Q: The target is the tellurite resistance protein TerB from Eubacteriales.

Target sequence: MYLSMLSTEKKYLFRDLELIMSNVDGDFSPEEKNIIDAHCIEMHIDNNNYEIDNRQDGILNQLQESLTEQERSIFFLELVGTVMADDVYPDAEKELIGKLAQILQVSETKVNEAFTIIAEMKSVYAKCAAFIK

Starting nanobody: QVQLQESGGGLVQAGGSLRLSCAASGNLSSFKAAGWYRQAPGKEREFVAGISSGGSTSYADSVKGRFTISRDNAKNTVYLQMNSLKPEDTAVYYCAVARGFFALLGEITAYWGQGTQVTVSS

Co-folded model of the target and the binder:
């Protein structure tokens, strides 16, 4: 969606955050790798063999201190959209989104707006899919 | 399914030029971004050059001013013009494309080519 608007340094930060989120089981599925690759190709960066470049505490500090408001919104919306694409574990998704909002310092109002936007996009796409069937 | 096939690799003397082509079997205009990556022996795959659907380009610092990426949607082809080649440019070069705007519906997908060898002799 909007990853190309990030500065180069913030693109690497987004990749590393996505890697942390996807490595919950200590392993990456083929689908998770495909999503990471597609985001990296969109951002024109490497996937670093699915490894984080930086220490964990360095990443958290950068997420909280170095992002502009627009960059926080881009990070949040892109990651929520990725998390909500899989409906298998809805309670786990809510918990993860809550943690993302805290890390990225996203207001409750913007969290609710992002949920609404994503739900509306899902509805529109489902209508498109139904129409072409 | 999209299949990517690279061509144009080979052996070239330092200072020479090569033009890589990446032919896509699908409609290239439907992809958000395309790019070239390379992997030298014993190293990780690294980004070389990228082009967005809107035509914006990006280059790794090591190739800026020497390499040019372009795309021709009518021919479903992405190109990498490589000038002033150095021995350090020796690698397998991979074409990649990213599809997807709607991550929510499983539409985000990357496709990779098989690679083409570029060897730059001194």
């Amino acid at each position: 969606m909007y990853l190309s608007m990030l500065s180069t340094e913030k693109k690497y930060l987004f990749r590393d955050l996505e890697l942390i989120m996807s490595n919950v089981d200590g392993d990456f599925s083929p689908e998770e790798k495909n999503i990471i690759d597609a985001h990296c190709i969109e951002m024109h960066i490497d996937n670093n063999n699915y490894e984080i470049d930086n220490r964990q505490d360095g990443i958290l500090n950068q997420l909280q201190e170095s992002l502009t408001e627009q960059e926080r919104s881009i990070f949040f919306l892109e990651l929520v959209g990725t998390v909500m694409a899989d409906d298998v574990y809805p309670d786990a998704e809510k918990e993860l989104i809550g943690k993302l909002a805290q890390i990225l310092q996203v207001s409750e109002t913007k969290v609710n707006e992002a949920f609404t936007i994503i739900a509306e996009m899902k509805s529109v796409y489902a209508k498109c899919a139904a129409f072409i069937k | 399914q999209v299949q990517l096939q690279e061509s144009g690799g080979g052996l070239v003397q330092a200072g020479g030029s090569l033009r890589l082509s990446c032919a896509a079997s699908g409609n290239l205009s439907s992809f958000k971004a395309a790019g070239w990556y390379r992997q030298a022996p014993g190293k990780e795959r690294e980004f070389v050059a990228g082009i967005s659907s809107g035509g914006s380009t990006s280059y790794a610092d090591s190739v800026k001013g020497r390499f040019t990426i372009s795309r021709d949607n009518a021919k479903n082809t992405v190109y990498l013009q490589m000038n002033s080649l150095k021995p350090e440019d020796t690698a397998v070069y991979y074409c990649a494309v990213a599809r997807g705007f709607f991550a929510l519906l499983g539409e985000i997908t990357a496709y990779w080519g098989q690679g083409t060898q570029v060897t730059v002799s001194s």

A: All the structures and binding effects that follow are computed predictions, not measurements.

Q: Round 1 makes S52M in the nanobody's CDR2. How does it compare with the starting design, our reference?

A: It scores far below. Binder Ser52 only grazes target His44, and with methionine the nanobody has no reliable placement on TerB. A long side chain may be hard to fit there.

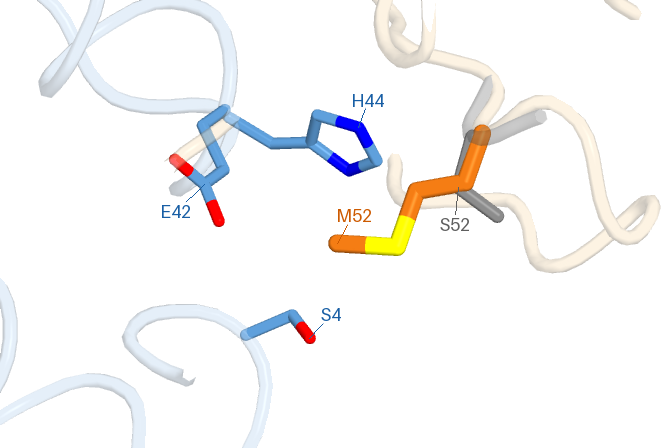
S52M is overlaid on the earlier pose near target Glu42 and His44, with the old side chain gray, the new one orange and target residues blue. Here and below, any dashes link polar atoms that lie close in one sampled model; the text follows the consensus of the predictions, so the two can differ.

Q: Round 2 combines A98W and L105G in CDR3. What happens?

A: The pair is predicted to weaken binding greatly. Binder Ala98 rests against Ala38 and Ile41 on a target helix, while binder Leu105 brushes target Tyr125. The variant has no dependable pose, and either the added ring or the lost leucine could be responsible.

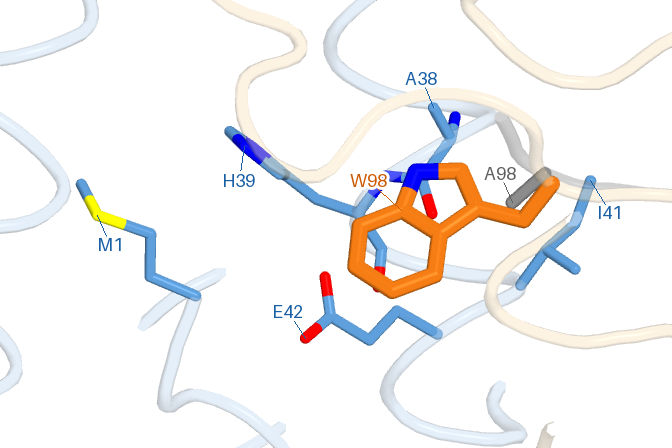
A98W is shown on the earlier pose with target Ala38, His39 and Ile41.

Q: And A98W alone, in round 3?

A: It also scores far below the reference. Tryptophan is enough to leave the pose uncertain, probably because its double ring cannot fit where alanine's methyl group meets target Ala38 and Ile41.

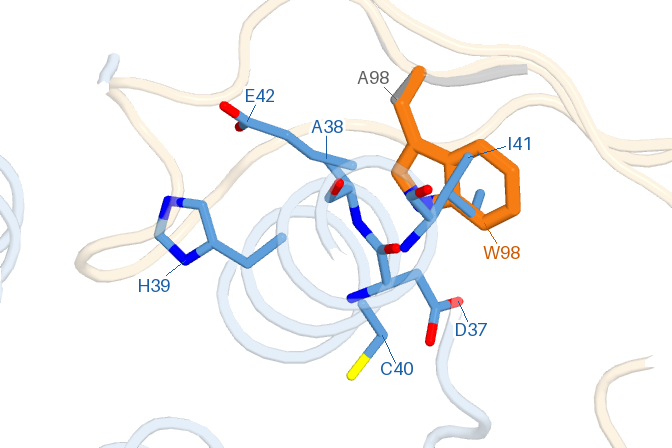
A98W is overlaid on the earlier pose beside target Asp37 through Glu42.

Q: Round 4 tries S52T in CDR2. How does threonine fare?

A: It is predicted to be very damaging. Serine's light contact with target His44 gives way to an unresolved pose. Threonine keeps the hydroxyl and adds only a methyl group, which suggests that even a small branch is unwelcome here.

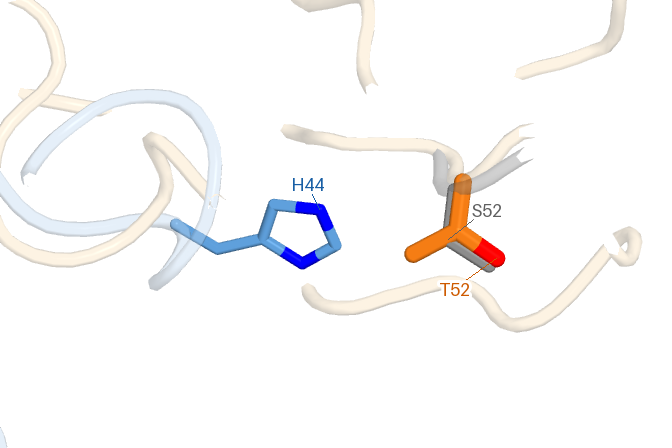
S52T appears on the earlier pose next to target His44.

Q: What about round 5, with A33M in CDR1 and A103H in CDR3?

A: This variant scores far below the reference. Binder Ala33 lies against target Ile41, whereas Ala103 has no consistent partner. Methionine might crowd the target helix, but with no trustworthy pose and two mutations, the cause stays open.

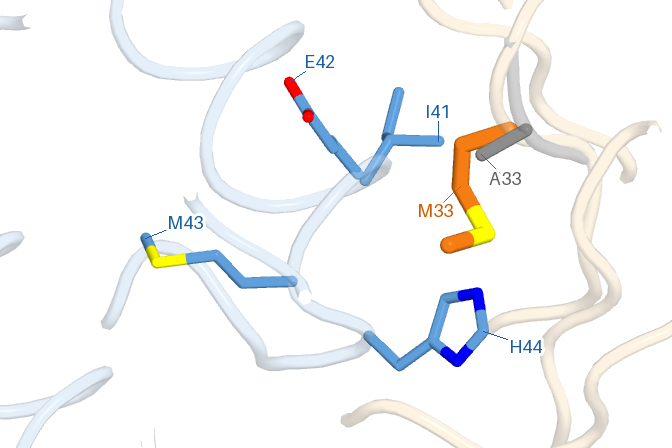
A33M is set on the earlier pose near target Ile41, Glu42 and His44.

Q: Round 6 pairs G50D in CDR2 with F101K in CDR3. What do the charges do?

A: Together they are predicted to weaken binding sharply. Binder Gly50 skims target His44, and binder Phe101 skims target Met1. The variant cannot be placed with confidence. Aspartate may lack room where glycine sits, though lysine could also contribute.

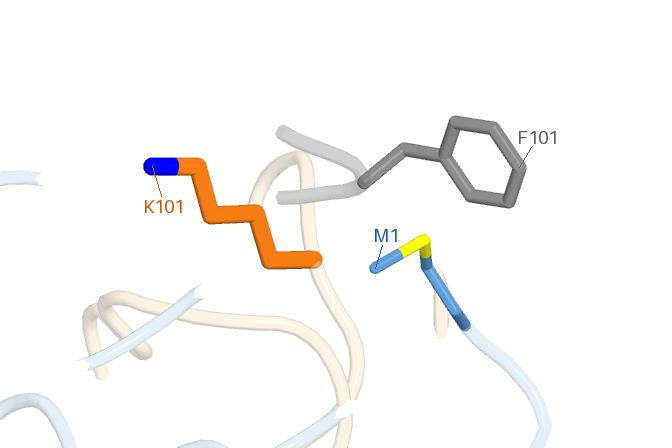
F101K is shown on the earlier pose with target Met1.

Q: Round 7 puts S52T together with F101R. What is the result?

A: It scores far below the reference. No clear pose replaces the faint contacts with target His44 and Met1. S52T does this by itself, so the round says little about arginine except that it fails to compensate.

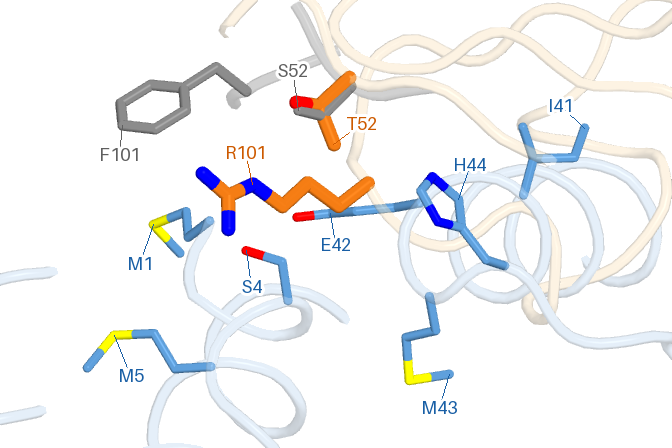
F101R and S52T are overlaid on the earlier pose near target Met1, Glu42 and His44.

Q: How do G50H and S58H, both in CDR2, fare in round 8?

A: They are predicted to be highly damaging, so the starting design remains the reference. Binder Ser58 sits against target His44, with Gly50 close by, and the variant's placement is uncertain. Two more rings around that histidine may be too bulky.

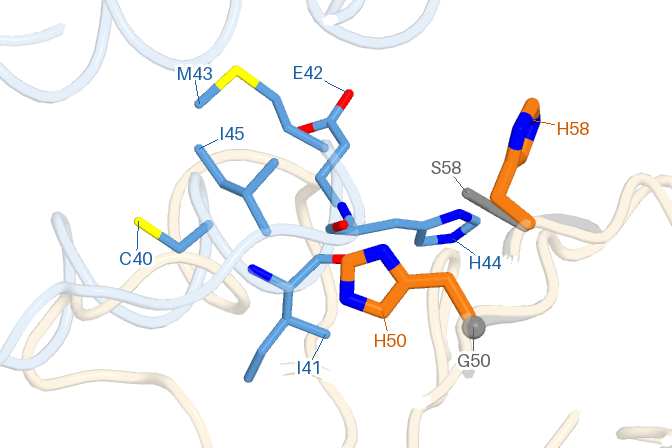
S58H and G50H appear on the earlier pose with target Ile41, His44 and Ile45.

Q: Round 9 makes A98I and I108L in CDR3. How does that go?

A: The pair is predicted to strengthen binding, and both mutations enter the reference. Binder Ile98 keeps alanine's contacts with target Ala38 and Ile41 and also reaches Glu42. Binder Leu108 stays on target His39 but trades Ile35 for Ala38.

Elsewhere, binder Tyr37 gains target Asn47, while binder Ala33 eases off target Ile41. Binder Glu44 moves its packing from target Asn49 to Asn48 and hydrogen bonds to the Asn49 backbone. Isoleucine plausibly covers the helix better than alanine without tryptophan's bulk, but neither mutation is tested alone.

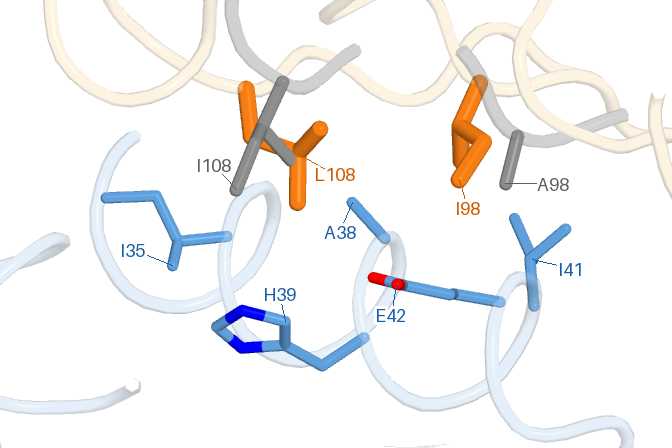
I108L and A98I are shown with target Ile35, Ala38, His39, Ile41 and Glu42.

Q: Round 10 brings S58L in CDR2 and L104Y in CDR3. What follows?

A: The variant scores far below the new reference. Binder position 58 leaves target His44 for Cys40, Ile41, Ile45 and Asn47, and position 104 leaves target Gly81, Ile118 and Met121 for Met84 and Ala85. The nanobody shifts, and its Tyr37 gives up target Ile41 and a hydrogen bond to the Ile45 backbone, bonding to target Asp37 instead. The larger side chains seem to favor a poorer alignment.

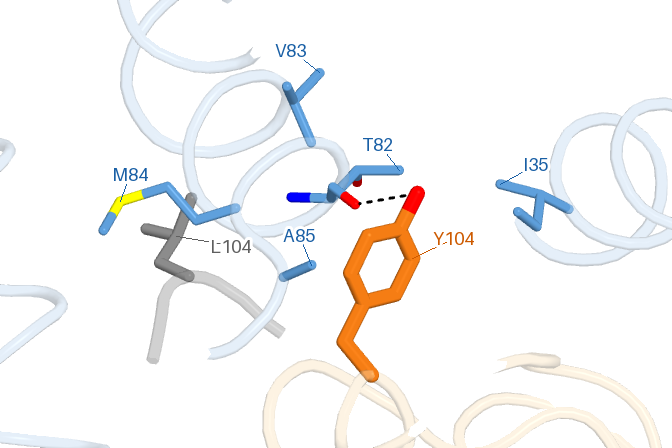
L104Y is shown near target Thr82, Met84 and Ala85, with the old binder overlaid on the new pose.

Q: Round 11 changes the same CDR3 position with L104G. What does that do?

A: It is predicted to be advantageous, and Gly104 joins the reference. Leucine's contacts with target Gly81, Ile118 and Met121 disappear, and glycine merely brushes target Tyr125. The contacts do not explain the gain, though glycine's flexibility may let the loop settle more comfortably.

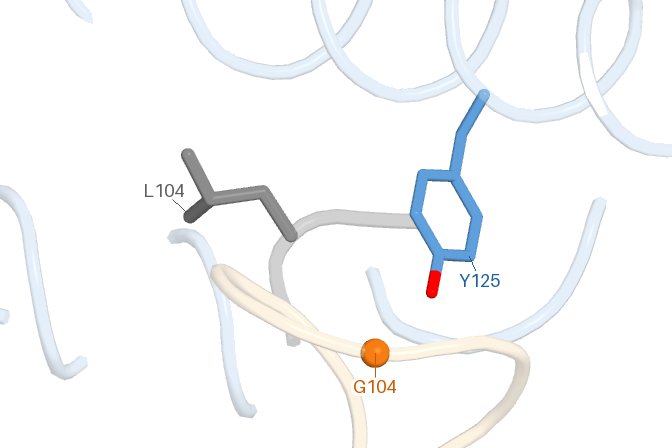
L104G is shown by target Tyr125, with the old binder overlaid on the new pose.

Q: In round 12, what comes of S58K in CDR2 and I98D in CDR3?

A: They are predicted to weaken binding severely. In the reference, binder Ser58 meets target His44, and binder Ile98 covers target Ala38, Ile41 and Glu42. The variant finds no convincing pose. Aspartate would put a negative charge on a nonpolar patch beside a glutamate, a likely penalty, although the lysine may hurt too.

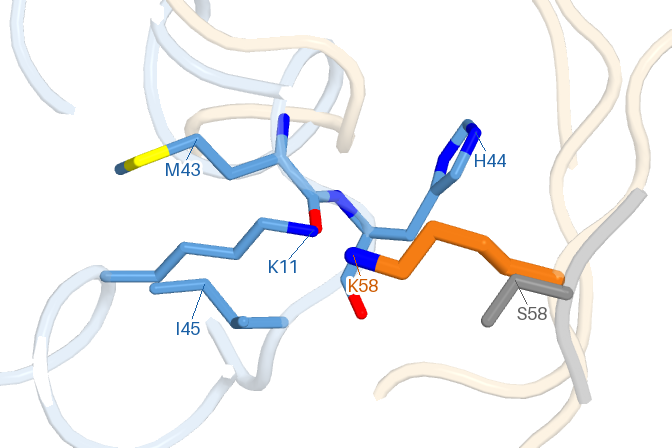
S58K is set on the earlier pose beside target Met43, His44 and Ile45.

Q: Round 13 combines G54D in CDR2 with the CDR3 reversion L108I. How does it compare?

A: It scores about level, so the pair is predicted to be tolerated but is not carried forward. Binder position 54 has no stable target contact either way. Ile108 keeps target Ala38 and swaps His39 for Ile35. Binder Ser52 and Ser58 gain hydrogen bonds to target His44, while binder Tyr37 loses one to the backbone of target Cys40. The tie hints that A98I matters more in round 9, though G54D clouds the comparison.

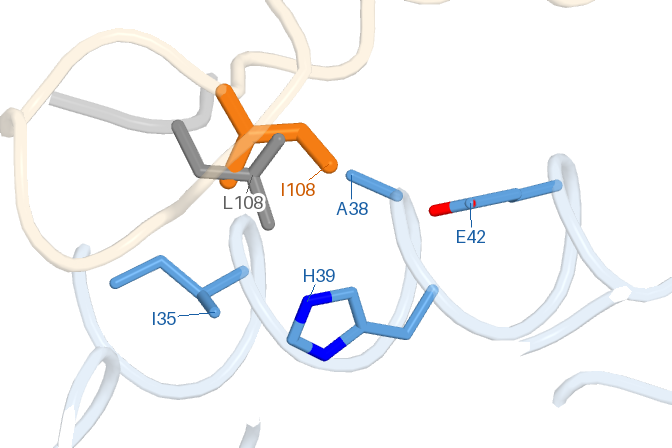
L108I is shown with target Ile35, Ala38 and His39.

Q: What about I51L in CDR2 with F101R in CDR3, in round 14?

A: This variant scores above the reference and replaces it. Binder position 51 only grazes target His44 before and after. Binder Phe101, by now resting on target Gly81, becomes an arginine that just reaches Ala85, and binder Leu105 gains contact with target Glu78. A positive charge may suit this acidic target, but Arg101 shows no salt bridge, and the credit cannot be assigned to either mutation.

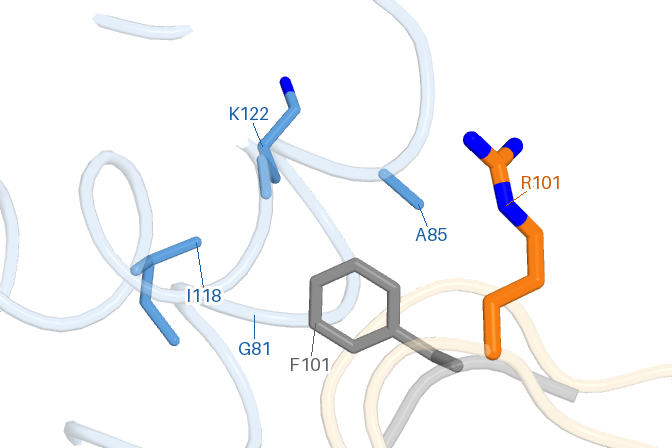
F101R is shown with target Gly81, Ala85, Ile118 and Lys122.

Q: Round 15 makes G50V in CDR2 and G104L in CDR3. How do they fare?

A: Together they are predicted to be very damaging. Binder Gly50 lightly touches target His44, and binder Gly104 now skims target Met1 and Glu78. The variant has no reliable pose. Earlier references hold a pose with Leu104, so suspicion falls on valine, though undoing round 11 probably costs something as well.

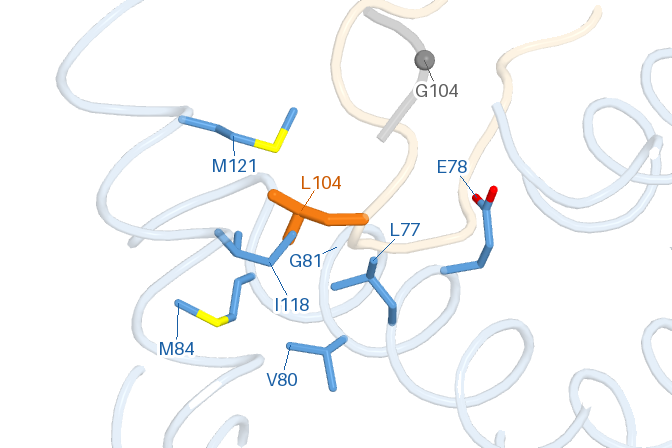
G104L is overlaid on the earlier pose among target Glu78, Gly81, Ile118 and Met121.

Q: Round 16 changes two CDR3 neighbors with G106L and E107M. What is the outcome?

A: It scores below the reference. Binder Gly106 hovers by target Gly81, Thr82 and Ala85, whereas leucine presses on Gly81, Ile118 and Lys122. Binder position 107 keeps target Ala85, and binder Arg101 gains a hydrogen bond to target Tyr125. However, binder Leu105 trades target Glu78 for Met1, and binder Leu108 loses target Ala38. The new packing may come at the expense of the rest of the loop.

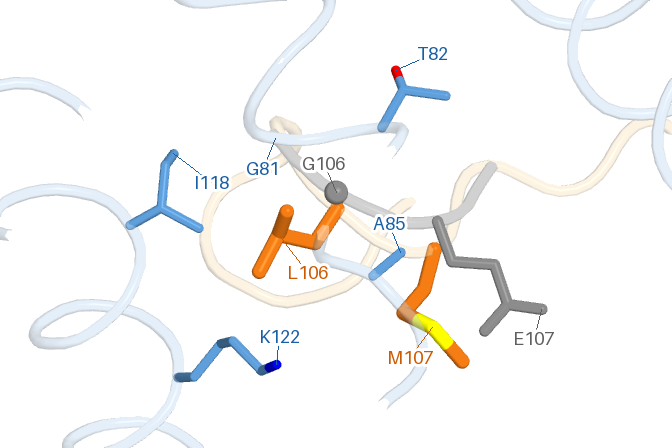
G106L and E107M are shown with target Gly81, Ala85, Ile118 and Lys122.

Q: Round 17 pairs A33V in CDR1 with S52F in CDR2. What happens?

A: The pair is predicted to weaken binding greatly. Both positions go from glancing contact to closer packing, binder Val33 on target Ile41 and His44, and binder Phe52 on His44. Binder Trp112 also gains a hydrogen bond to target Asp37. Yet binder Glu44 and Arg45 lose their hydrogen bonds to target Asn49 and Asn48, and binder Phe102 loses target Lys122. Bulk on one side may loosen the interface elsewhere.

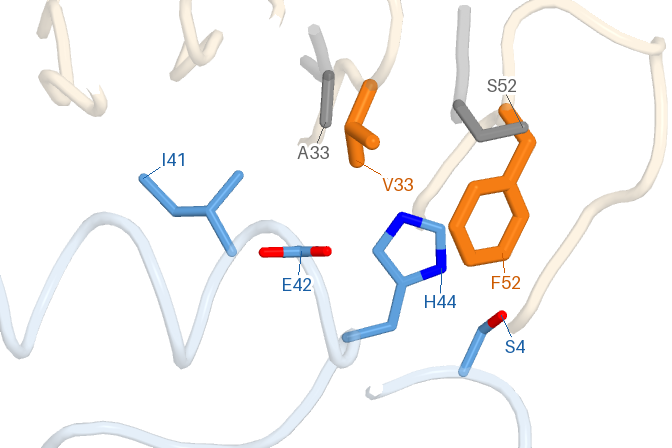
A33V and S52F are shown with target Ile41, Glu42 and His44.

Q: Which design is best overall?

A: The reference from round 14, which carries I51L, A98I, F101R, L104G and I108L. It scores far above the starting design, and its interface is predicted with confidence.

Final sequence: QVQLQESGGGLVQAGGSLRLSCAASGNLSSFKAAGWYRQAPGKEREFVAGLSSGGSTSYADSVKGRFTISRDNAKNTVYLQMNSLKPEDTAVYYCAVIRGRFAGLGELTAYWGQGTQVTVSS

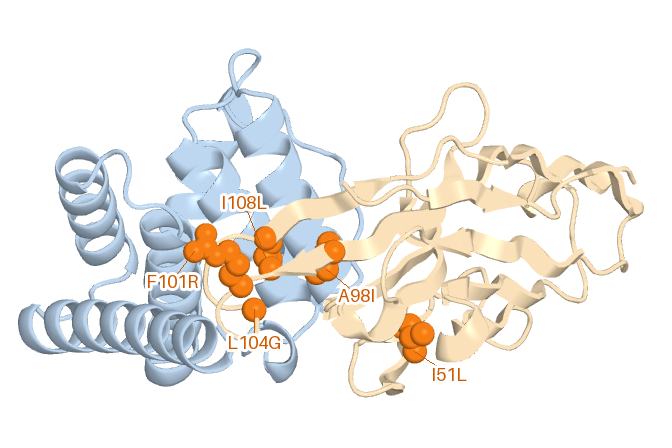
The whole final complex has the target in pale blue, the binder in pale orange and the side chains that differ from the start as orange spheres.

Q: What does this target want from a binder?

A: The predictions favor nonpolar cover for the target helix around Ala38 and Ile41. That comes from binder Ala96 and Ala110 and medium-sized aliphatic side chains at 98 and 108, with binder Lys32 forming a salt bridge to target Glu42.

They also favor an aromatic framework surface. Binder Tyr37 and Trp112 meet target Ile41 and Asn47, with the tyrosine hydrogen bonding to the target backbone at Cys40 and Ile45. Binder Phe47 lies along target His44 to Asp46, and binder Glu44 and Arg45 hydrogen bond farther along that loop.

In CDR3, the favored design sets aromatic Phe102 against target Met121, Lys122 and Tyr125, and aliphatic Leu105 against target Tyr2, Leu77, Glu78 and Met121. Glycine is preferred to leucine at binder position 104, and Leu51 and Arg101 are favored as a pair.

The predictions argue against tryptophan at binder position 98 and against replacing Ser52. Variants with aspartate at 98 or larger residues at 33, 50, 58 or 106 also score lower, though each carries a second mutation. Around target His44, they favor keeping binder Gly50, Ser52 and Ser58 small, even where the existing contact looks slight.